# Side-chain replacements in a nanobody against a Lactococcus universal stress protein

The target was a universal stress protein from Lactococcus: MSNYKKVLVPLDGSENSYKALREAAEIARFNNDELFILTVQDDGSLYGHALPILKQNYTKASEMILQKALDIVKDILNPQTFVVVGSPKRQIVEFATEQKADLIVIGATGSNYFERMTLGSTTAYVVNHAPCHVTVVR

The starting nanobody, numbered sequentially along its chain, was: EVQLVESGGGLVQPGGSLRLSCAASGGTSSSNLMGWFRQAPGKEREFVAAIDRLLEITAYADSVKGRFTISADNSKNTAYLQMNSLKPEDTAVYYCAKGNDDYLADWGQGTLVTVSS

This is the structural model for those sequences.
């Protein structure tokens, strides 16, 4: 009956990522799209050392990030949340490919301290490798 | 390529304090994870402390918990290790490390901390 568009928004807990979420929510609401909310979790393996305490803290942080996301988009019908473990840039592109996302909405991640920076490394990678359209939110 | 510059090492008496700094510059890694490792003569490099600078998550090795505090100043892209109640067992070369996008690390050159008995 209807053709749904799939809008993917990666979150890392930064204000820029939540700003991107708000823009993605408006797009999804206007177009009646599916909203996929993704956070990529570091596995706590720093330099080949797995640290159980660090991994547990990352899991808790991911839950809080996604709960805040759900609070922000509470007016959107049936948003879906996902946690994947790995490198943000690789996992965002892989997830978008696997889920056949039509649009990625991602924060610029530029540092306010360094006003001349335009894109963070994750965002730059996603723009260059995404299987779909990418909107960068400043 | 990221560059990590450690400072603050030196000679200190048992019970004393030192503050190590690690300034990061360059590079394009998206990782917020920075940490400290140390290597004593004849021993393997061991984990000391780590911080995720965005989420403010910290972790410490049991041997330093309660004595060392890791912190960061994101405006300076710098991590700090406040080392209190130092013991001769803390004598080591201390290496700053920053996570990269491939679950590997970029390492600093190391700074020597000597705690004389």
């Amino acid at each position: 009956m209807s053709n749904y568009k799939k809008v993917l928004v990666p979150l890392d807990g930064s204000e820029n990522s939540y700003k991107a979420l708000r823009e993605a929510a408006e797009i999804a609401r206007f177009n009646n799209d599916e909203l996929f909310i993704l956070t990529v979790q570091d596995d706590g393996s720093l330099y080949g050392h797995a640290l159980p305490i660090l991994k547990q803290n990352y899991t808790k942080a991911s839950e809080m990030i996604l709960q805040k996301a759900l609070d922000i988009v509470k007016d959107i019908l049936n948003p879906q949340t996902f946690v994947v473990v790995g490198s943000p840039k690789r996992q965002i592109v892989e997830f978008a490919t696997e889920q056949k996302a039509d649009l990625i909405v991602i924060g610029a991640t530029g540092s306010n301290y360094f006003e001349r920076m335009t894109l963070g490394s994750t965002t730059a990678y996603v723009v260059n490798h995404a299987p779909c359209h990418v909107t960068v939110v400043r | 390529e990221v560059q990590l510059v450690e400072s603050g090492g030196g000679l200190v008496q048992p019970g004393g304090s030192l503050r190590l700094s690690c300034a990061a510059s360059g590079g394009t890694s998206s990782s917020n994870l920075m940490g400290w490792f140390r290597q004593a003569p004849g021993k393997e490099r061991e984990f000391v402390a780590a911080i995720d600078r965005l989420l403010e998550i910290t972790a410490y090795a049991d041997s330093v918990k309660g004595r060392f505090t890791i912190s960061a100043d994101n405006s300076k892209n710098t991590a700090y290790l406040q080392m209190n109640s130092l013991k001769p067992e803390d004598t080591a070369v201390y290496y700053c490390a920053k996570g990269n996008d491939d679950y590997l690390a970029d390492w600093g050159q190391g700074t020597l901390v000597t705690v004389s008995s």

All structures and changes in binding described here were computed rather than measured.

## T28L+L55Y

In the starting binder, T28 made a backbone hydrogen bond to target S121, and L55 lay against target Y58. Engineered into this first parent, T28L+L55Y loosened predicted binding and was dropped. L28 met target M117 and S121 without the hydrogen bond, while Y55 added contact with target A61 and I65. The lost bond may have outweighed the added surface, but neither replacement was tested alone.

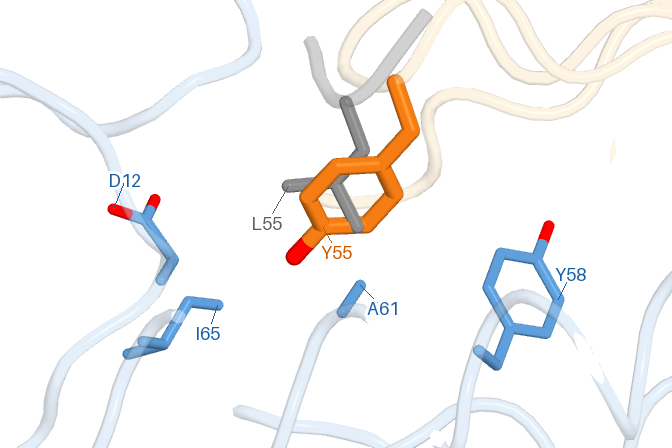
L55Y is shown with the old side chain in gray, the new one in orange, and target Y58, A61 and I65 in blue. Throughout, dashed lines are the polar contacts of just the one model drawn; the description keeps to bonds found in a majority of the models.

## D52W+I57Y

In CDR2, D52 hydrogen-bonded to target Y58, and I57 rested on target N57 and Y58. D52W+I57Y boosted predicted affinity and became the parent. In a shifted pose, W52 covered target N57, Y58 and A61, while Y57 hydrogen-bonded to target N57 and reached K60 and M64. Large aromatic rings probably suited this helix by spanning successive turns, although the credit belonged to the pair.

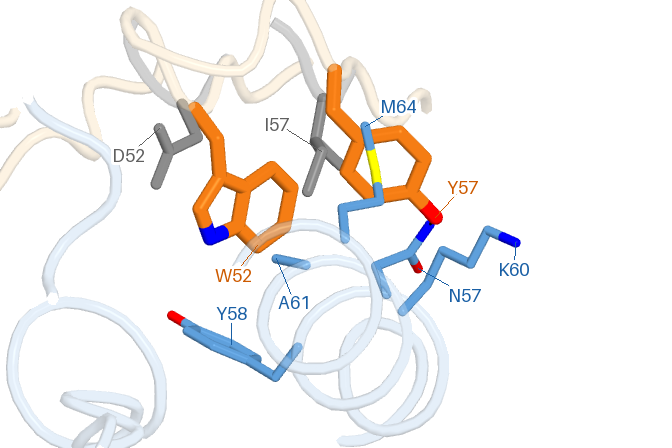
D52W+I57Y is shown beside target N57, Y58, K60, A61 and M64, with the old binder laid onto the new pose.

## G99R

G99 in CDR3 had no stable contact with the target. The predicted effect of G99R was to lower affinity, so the parent was kept. R99 formed salt bridges with target D42 and D43, hydrogen-bonded to S45 and touched L46, while binder F37 lost target A50. These largely complementary contacts did not explain the decline.

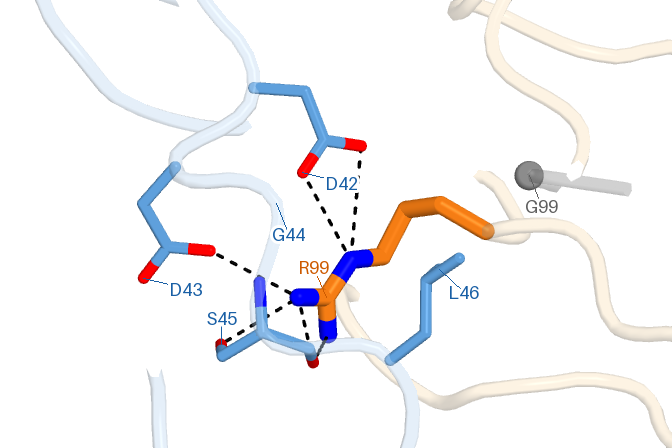
G99R is shown with the target loop from D42 to L46.

## K98M

Binder K98 lacked a persistent target partner in the parent. Predicted affinity following K98M was roughly maintained, and the replacement was not adopted. M98 only grazed target L46. Elsewhere, binder D102 gained a salt bridge to target K89, while binder F37 and F47 lost target A50, changes that may have offset one another.

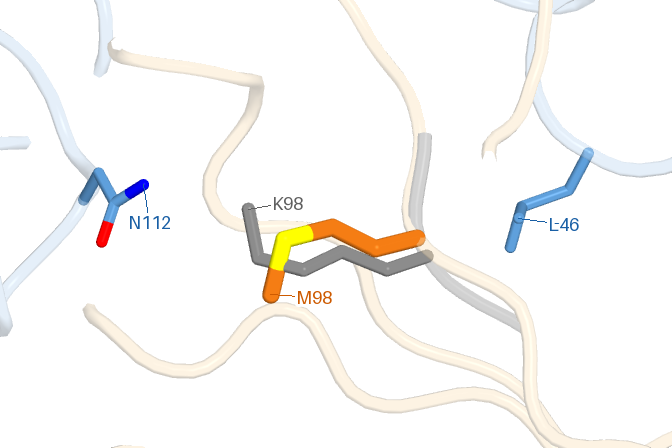
K98M is shown with target L46 and N112.

## S31I

S31 in CDR1 made a backbone hydrogen bond to target S111. Introduced into the parent, S31I approximately preserved modelled binding and was not carried forward. I31 brushed target S111, and binder S30 lost its hydrogen bond to target T122, suggesting that these polar contacts contributed little on balance.

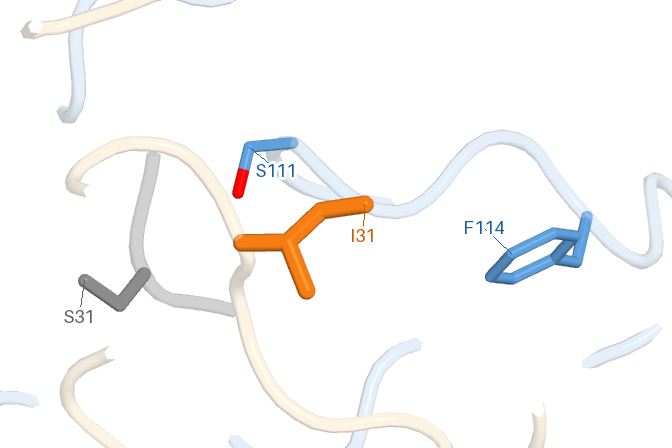
S31I is shown near target S111 and F114, with the old binder laid onto the new pose.

## G26R+S30G+Y57W+D101V

Binder G26 had no regular partner, S30 bonded to target S111 and T122, Y57 lay along the target helix at N57, and D101 bonded to target S121. The combined replacements severely compromised predicted affinity and were discarded. The binder could not be placed reliably, so the loss could not be traced to particular contacts.

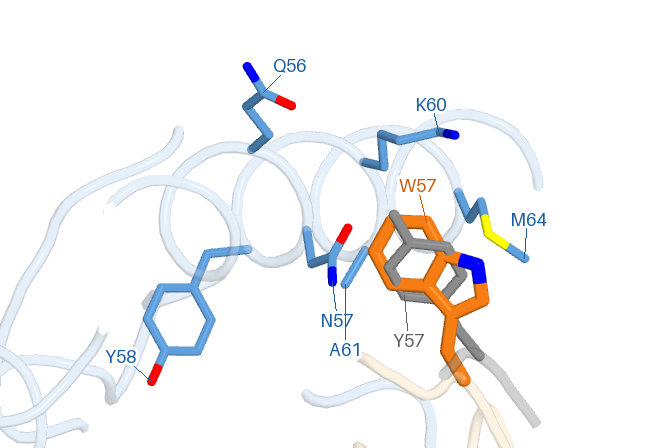
Y57W is shown with target N57, Y58, K60, A61 and M64.

## G35S+L54R+A59S+Y103D

Binder G35 made no lasting contact, L54 touched target G13, S14 and S111, and A59 touched target N57. Binder Y103 lay across target D42, D43, G44 and G86. This step lowered predicted affinity sharply, and the parent stood. No dependable pose emerged. Placing aspartate near the acidic target loop may have been unfavorable, but that replacement was not isolated.

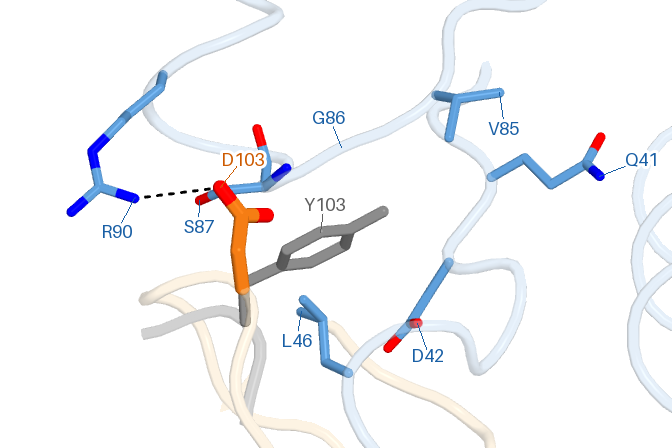
Y103D is shown with target D42, L46, G86, S87 and R90.

## S29H+G35I+N100H+Y103K

Binder S29 skimmed target N112 and S121, N100 skimmed target D42, and G35 was unengaged. Binder Y103's contacts included a hydrogen bond to target D43. Relative to the parent, computed affinity following these replacements decreased greatly, and they were dropped. The pose shifted: I35 met target Y47, H29 had no stable partner, and H100 and K103 only grazed target L46. Losing the tyrosine's contacts without a substitute plausibly contributed.

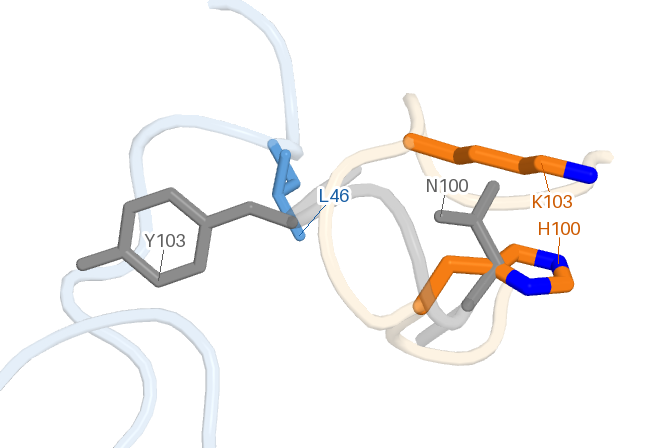
N100H+Y103K is shown near target L46, with the old binder laid onto the new pose.

## G35Y+G99S+N100S+L104F

Binder G35 and G99 had no consistent partners, while N100 lightly touched target D42, and L104 target G44 and S45. Built into the parent, the replacements weakened predicted binding and were not kept. Y35 contacted target Y47 and hydrogen-bonded to Y58, but S99, S100 and F104 made little or no contact. Binder Y103 lost its hold on target D42 and D43, suggesting that CDR3 had been disturbed.

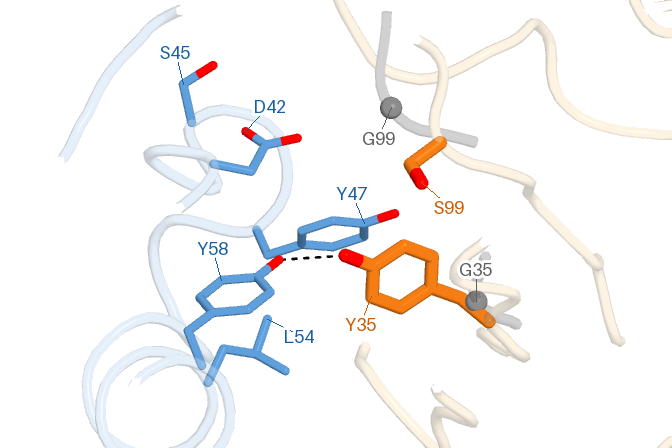
G35Y+G99S is shown with target D42, S45, Y47, L54 and Y58.

## L54F+Y57I+Y103G+L104D

Binder L54 sat by target G13, S14 and S111, Y57 bonded to target N57, and Y103 and, marginally, L104 met the target loop around G44. The replacements largely spared predicted affinity, leaving the parent in place. F54 reached target D12, and I57 kept the helix contacts without the hydrogen bond. D104 stayed peripheral. G103 formed backbone-to-backbone hydrogen bonds with target G44 and S45, which may have partly compensated for the missing ring.

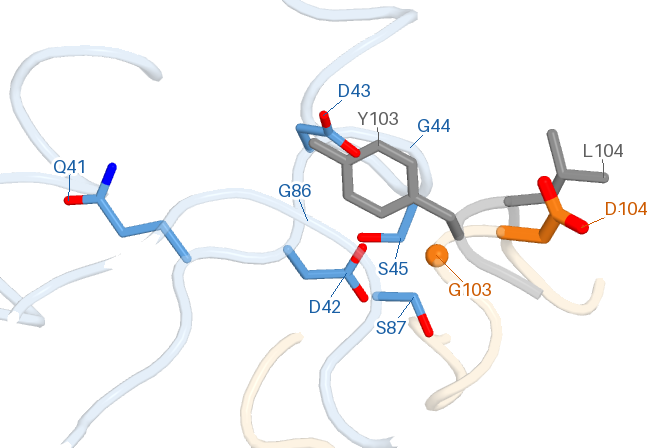
Y103G+L104D is shown with target Q41 to S45, G86 and S87.

## S29V+D101T

Binder S29 made glancing contact with target N112 and S121, and D101 hydrogen-bonded to target S121. The modelled effect of S29V+D101T was reduced affinity, so the parent remained. V29 brushed target S111, and T101 made a backbone hydrogen bond to target S87. Binder T28 and S30 lost their bonds to target S121 and T122, so a broader loosening of that polar patch may have been responsible.

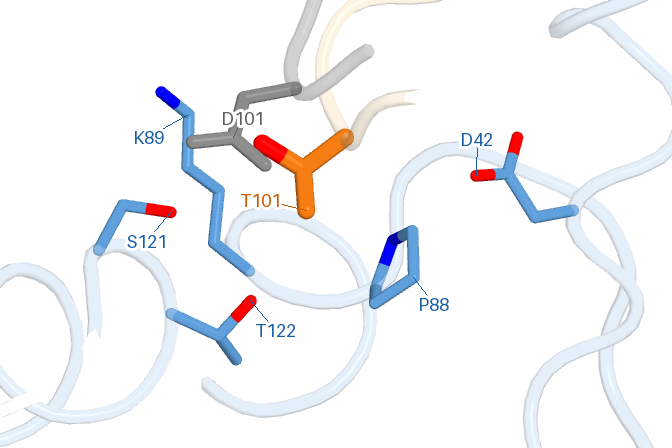
D101T is shown with target P88, K89, S121 and T122.

## L54F

This step changed only binder L54, which contacted target G13, S14 and S111. Predicted affinity following L54F increased, and the variant became the parent. F54 lay against target D12, G13 and S14, while binder L55 gained target M64 and binder Y57 gained target A61. A flat ring probably fitted well over the backbone exposed at the glycine. The result also suggested that Y57I+Y103G+L104D had collectively cancelled this benefit earlier.

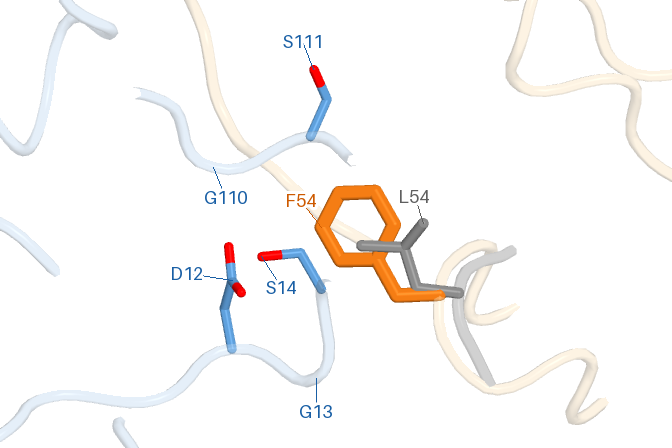
L54F is shown with target D12, G13, S14, G110 and S111.

## F54S+G99Y+D102L+L104R

Binder F54 covered target D12 to S14, D102 formed salt bridges with target K89 and R90, and G99 and L104 both skimmed target S45. Engineered into the parent, these replacements greatly loosened predicted binding and were rejected. No trustworthy pose was obtained. Removal of the ring or the acidic charge could have contributed, as could added bulk in CDR3.

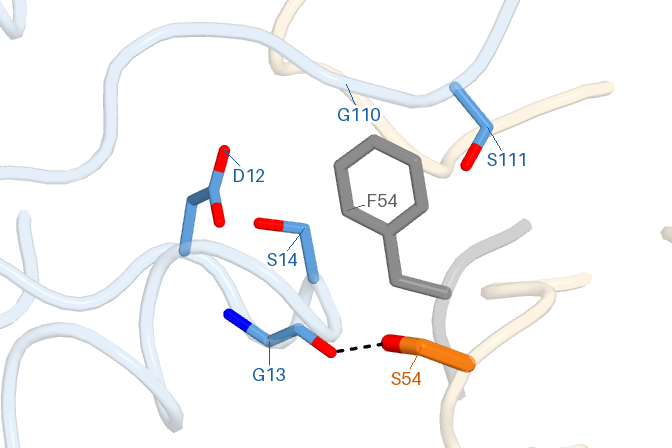
F54S is shown with target D12, G13, S14, G110 and S111.

## S29F+F54I+Y57I+D102Y

Binder S29 grazed target S121, F54 covered the target G13 loop, Y57 bonded to target N57, and D102 paired with target K89 and R90. The replacements strongly compromised computed affinity, and the parent was retained. The binding geometry was too uncertain to interpret. Like the preceding step, this one removed both F54 and D102, so their roles could not be separated.

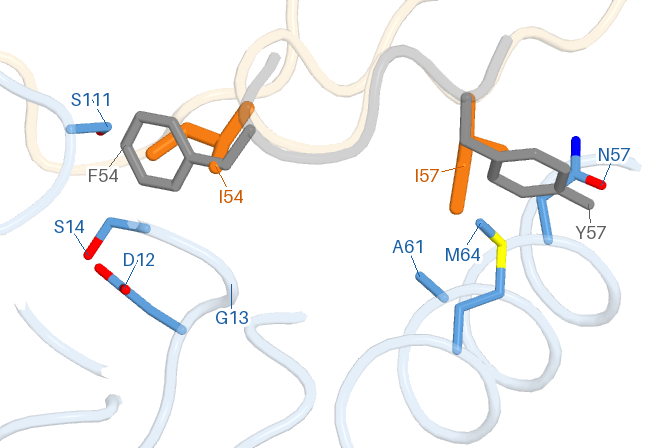
F54I+Y57I is shown with target D12 to S14, N57, A61 and M64.

## S29H+E56D+G99R+A105S

Binder S29 lightly touched target S121, E56 had no stable partner, and G99 skimmed target S45 and L46. Binder A105 shared a backbone hydrogen bond with target S45 and rested on L46. The predicted effect of this step was to raise affinity, making the variant the parent.

R99 formed salt bridges with target D42 and D43 and bonded to S45, while S105 hydrogen-bonded to the backbone of target L46. H29 remained marginal and D56 unengaged. G99R alone had made similar contacts yet lowered predicted affinity in an earlier parent. Any benefit from the arginine therefore probably depended on its surroundings, and no single replacement could be credited.

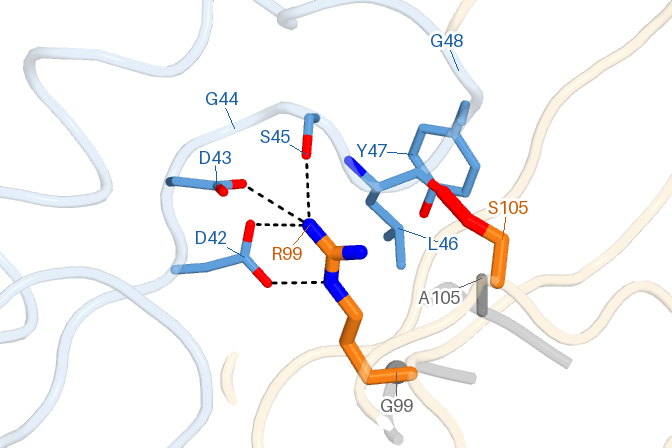
G99R+A105S is shown with the target segment from D42 to G48.

## L33I+S105D

Binder L33 contacted target D42 and Y58, and S105 bonded to the backbone of target L46. With the parent as reference, predicted affinity following L33I+S105D decreased, and the pair was dropped. I33 kept only target Y58, D105 moved to target Y47 and its backbone, and R99 lost its bond to target S45. The altered branching or the extra negative charge may have unsettled the fit against the acidic loop.

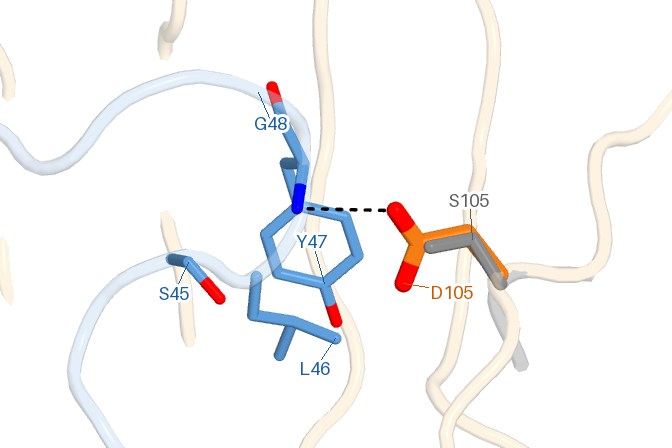
S105D is shown with target S45, L46, Y47 and G48.

## L55M+D102M+Y103L+S105L

Binder L55 touched target A61, M64 and I65, D102 paired with target K89, Y103 bridged the target loops around D43 and G86, and S105 bonded to target L46. Introduced into the parent, the replacements markedly weakened modelled binding and were discarded. M55 kept the helix contacts, but M102 lost the salt bridge. L103 met target L46, G86 and S87, and L105 met target Y47, both without hydrogen bonds. Nonpolar side chains apparently could not substitute for the polar interactions of CDR3.

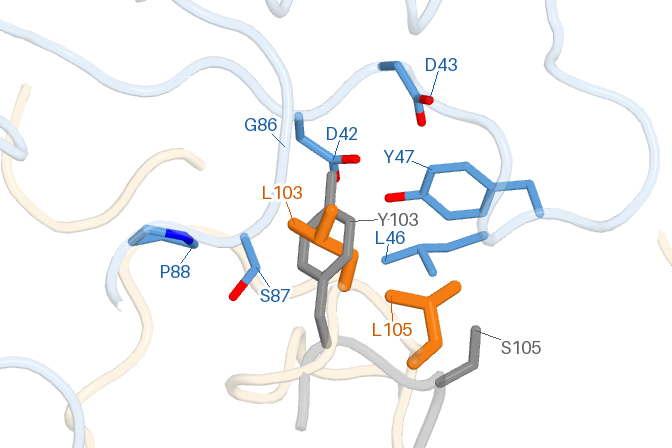
Y103L+S105L is shown with target D42, D43, L46, Y47 and G86 to P88.

## S29H+D52W+L54F+E56D+I57Y+G99R+A105S

The best design carried these replacements and was predicted to bind far better than the starting nanobody: EVQLVESGGGLVQPGGSLRLSCAASGGTHSSNLMGWFRQAPGKEREFVAAIWRFLDYTAYADSVKGRFTISADNSKNTAYLQMNSLKPEDTAVYYCAKRNDDYLSDWGQGTLVTVSS

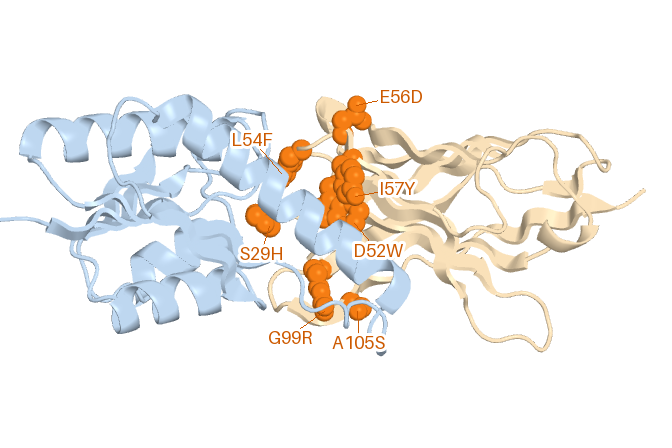
The final complex is shown with the target in pale blue, the binder in pale orange, and side chains that differ from the start as orange spheres.

## What the predictions favored

The predictions favored an aromatic CDR2. Binder W52 and Y57, introduced together, covered the target helix from N57 to M64, with L55 alongside. F54, the only improvement isolated to one replacement, lay over the target loops at G13 and G110. Binder framework residues F37 and W107 met target Y47, and binder F47 met target L54.

In CDR3, the favored side chains offered complementary charges and hydrogen bonds: D101 at target S121, D102 at target K89, Y103 between target D43 and G86, and S105 at the backbone of target L46. Binder R99 matched target D42 and D43, but accompanied a predicted gain only in combination.

The predictions argued against combinations that made these CDR3 positions nonpolar, put a charge at binder position 103 or 105, or removed F54 together with D102. Every combination that enlarged binder G35 also fared worse. These cautions rested on grouped replacements, and additional contacts alone did not ensure stronger predicted binding.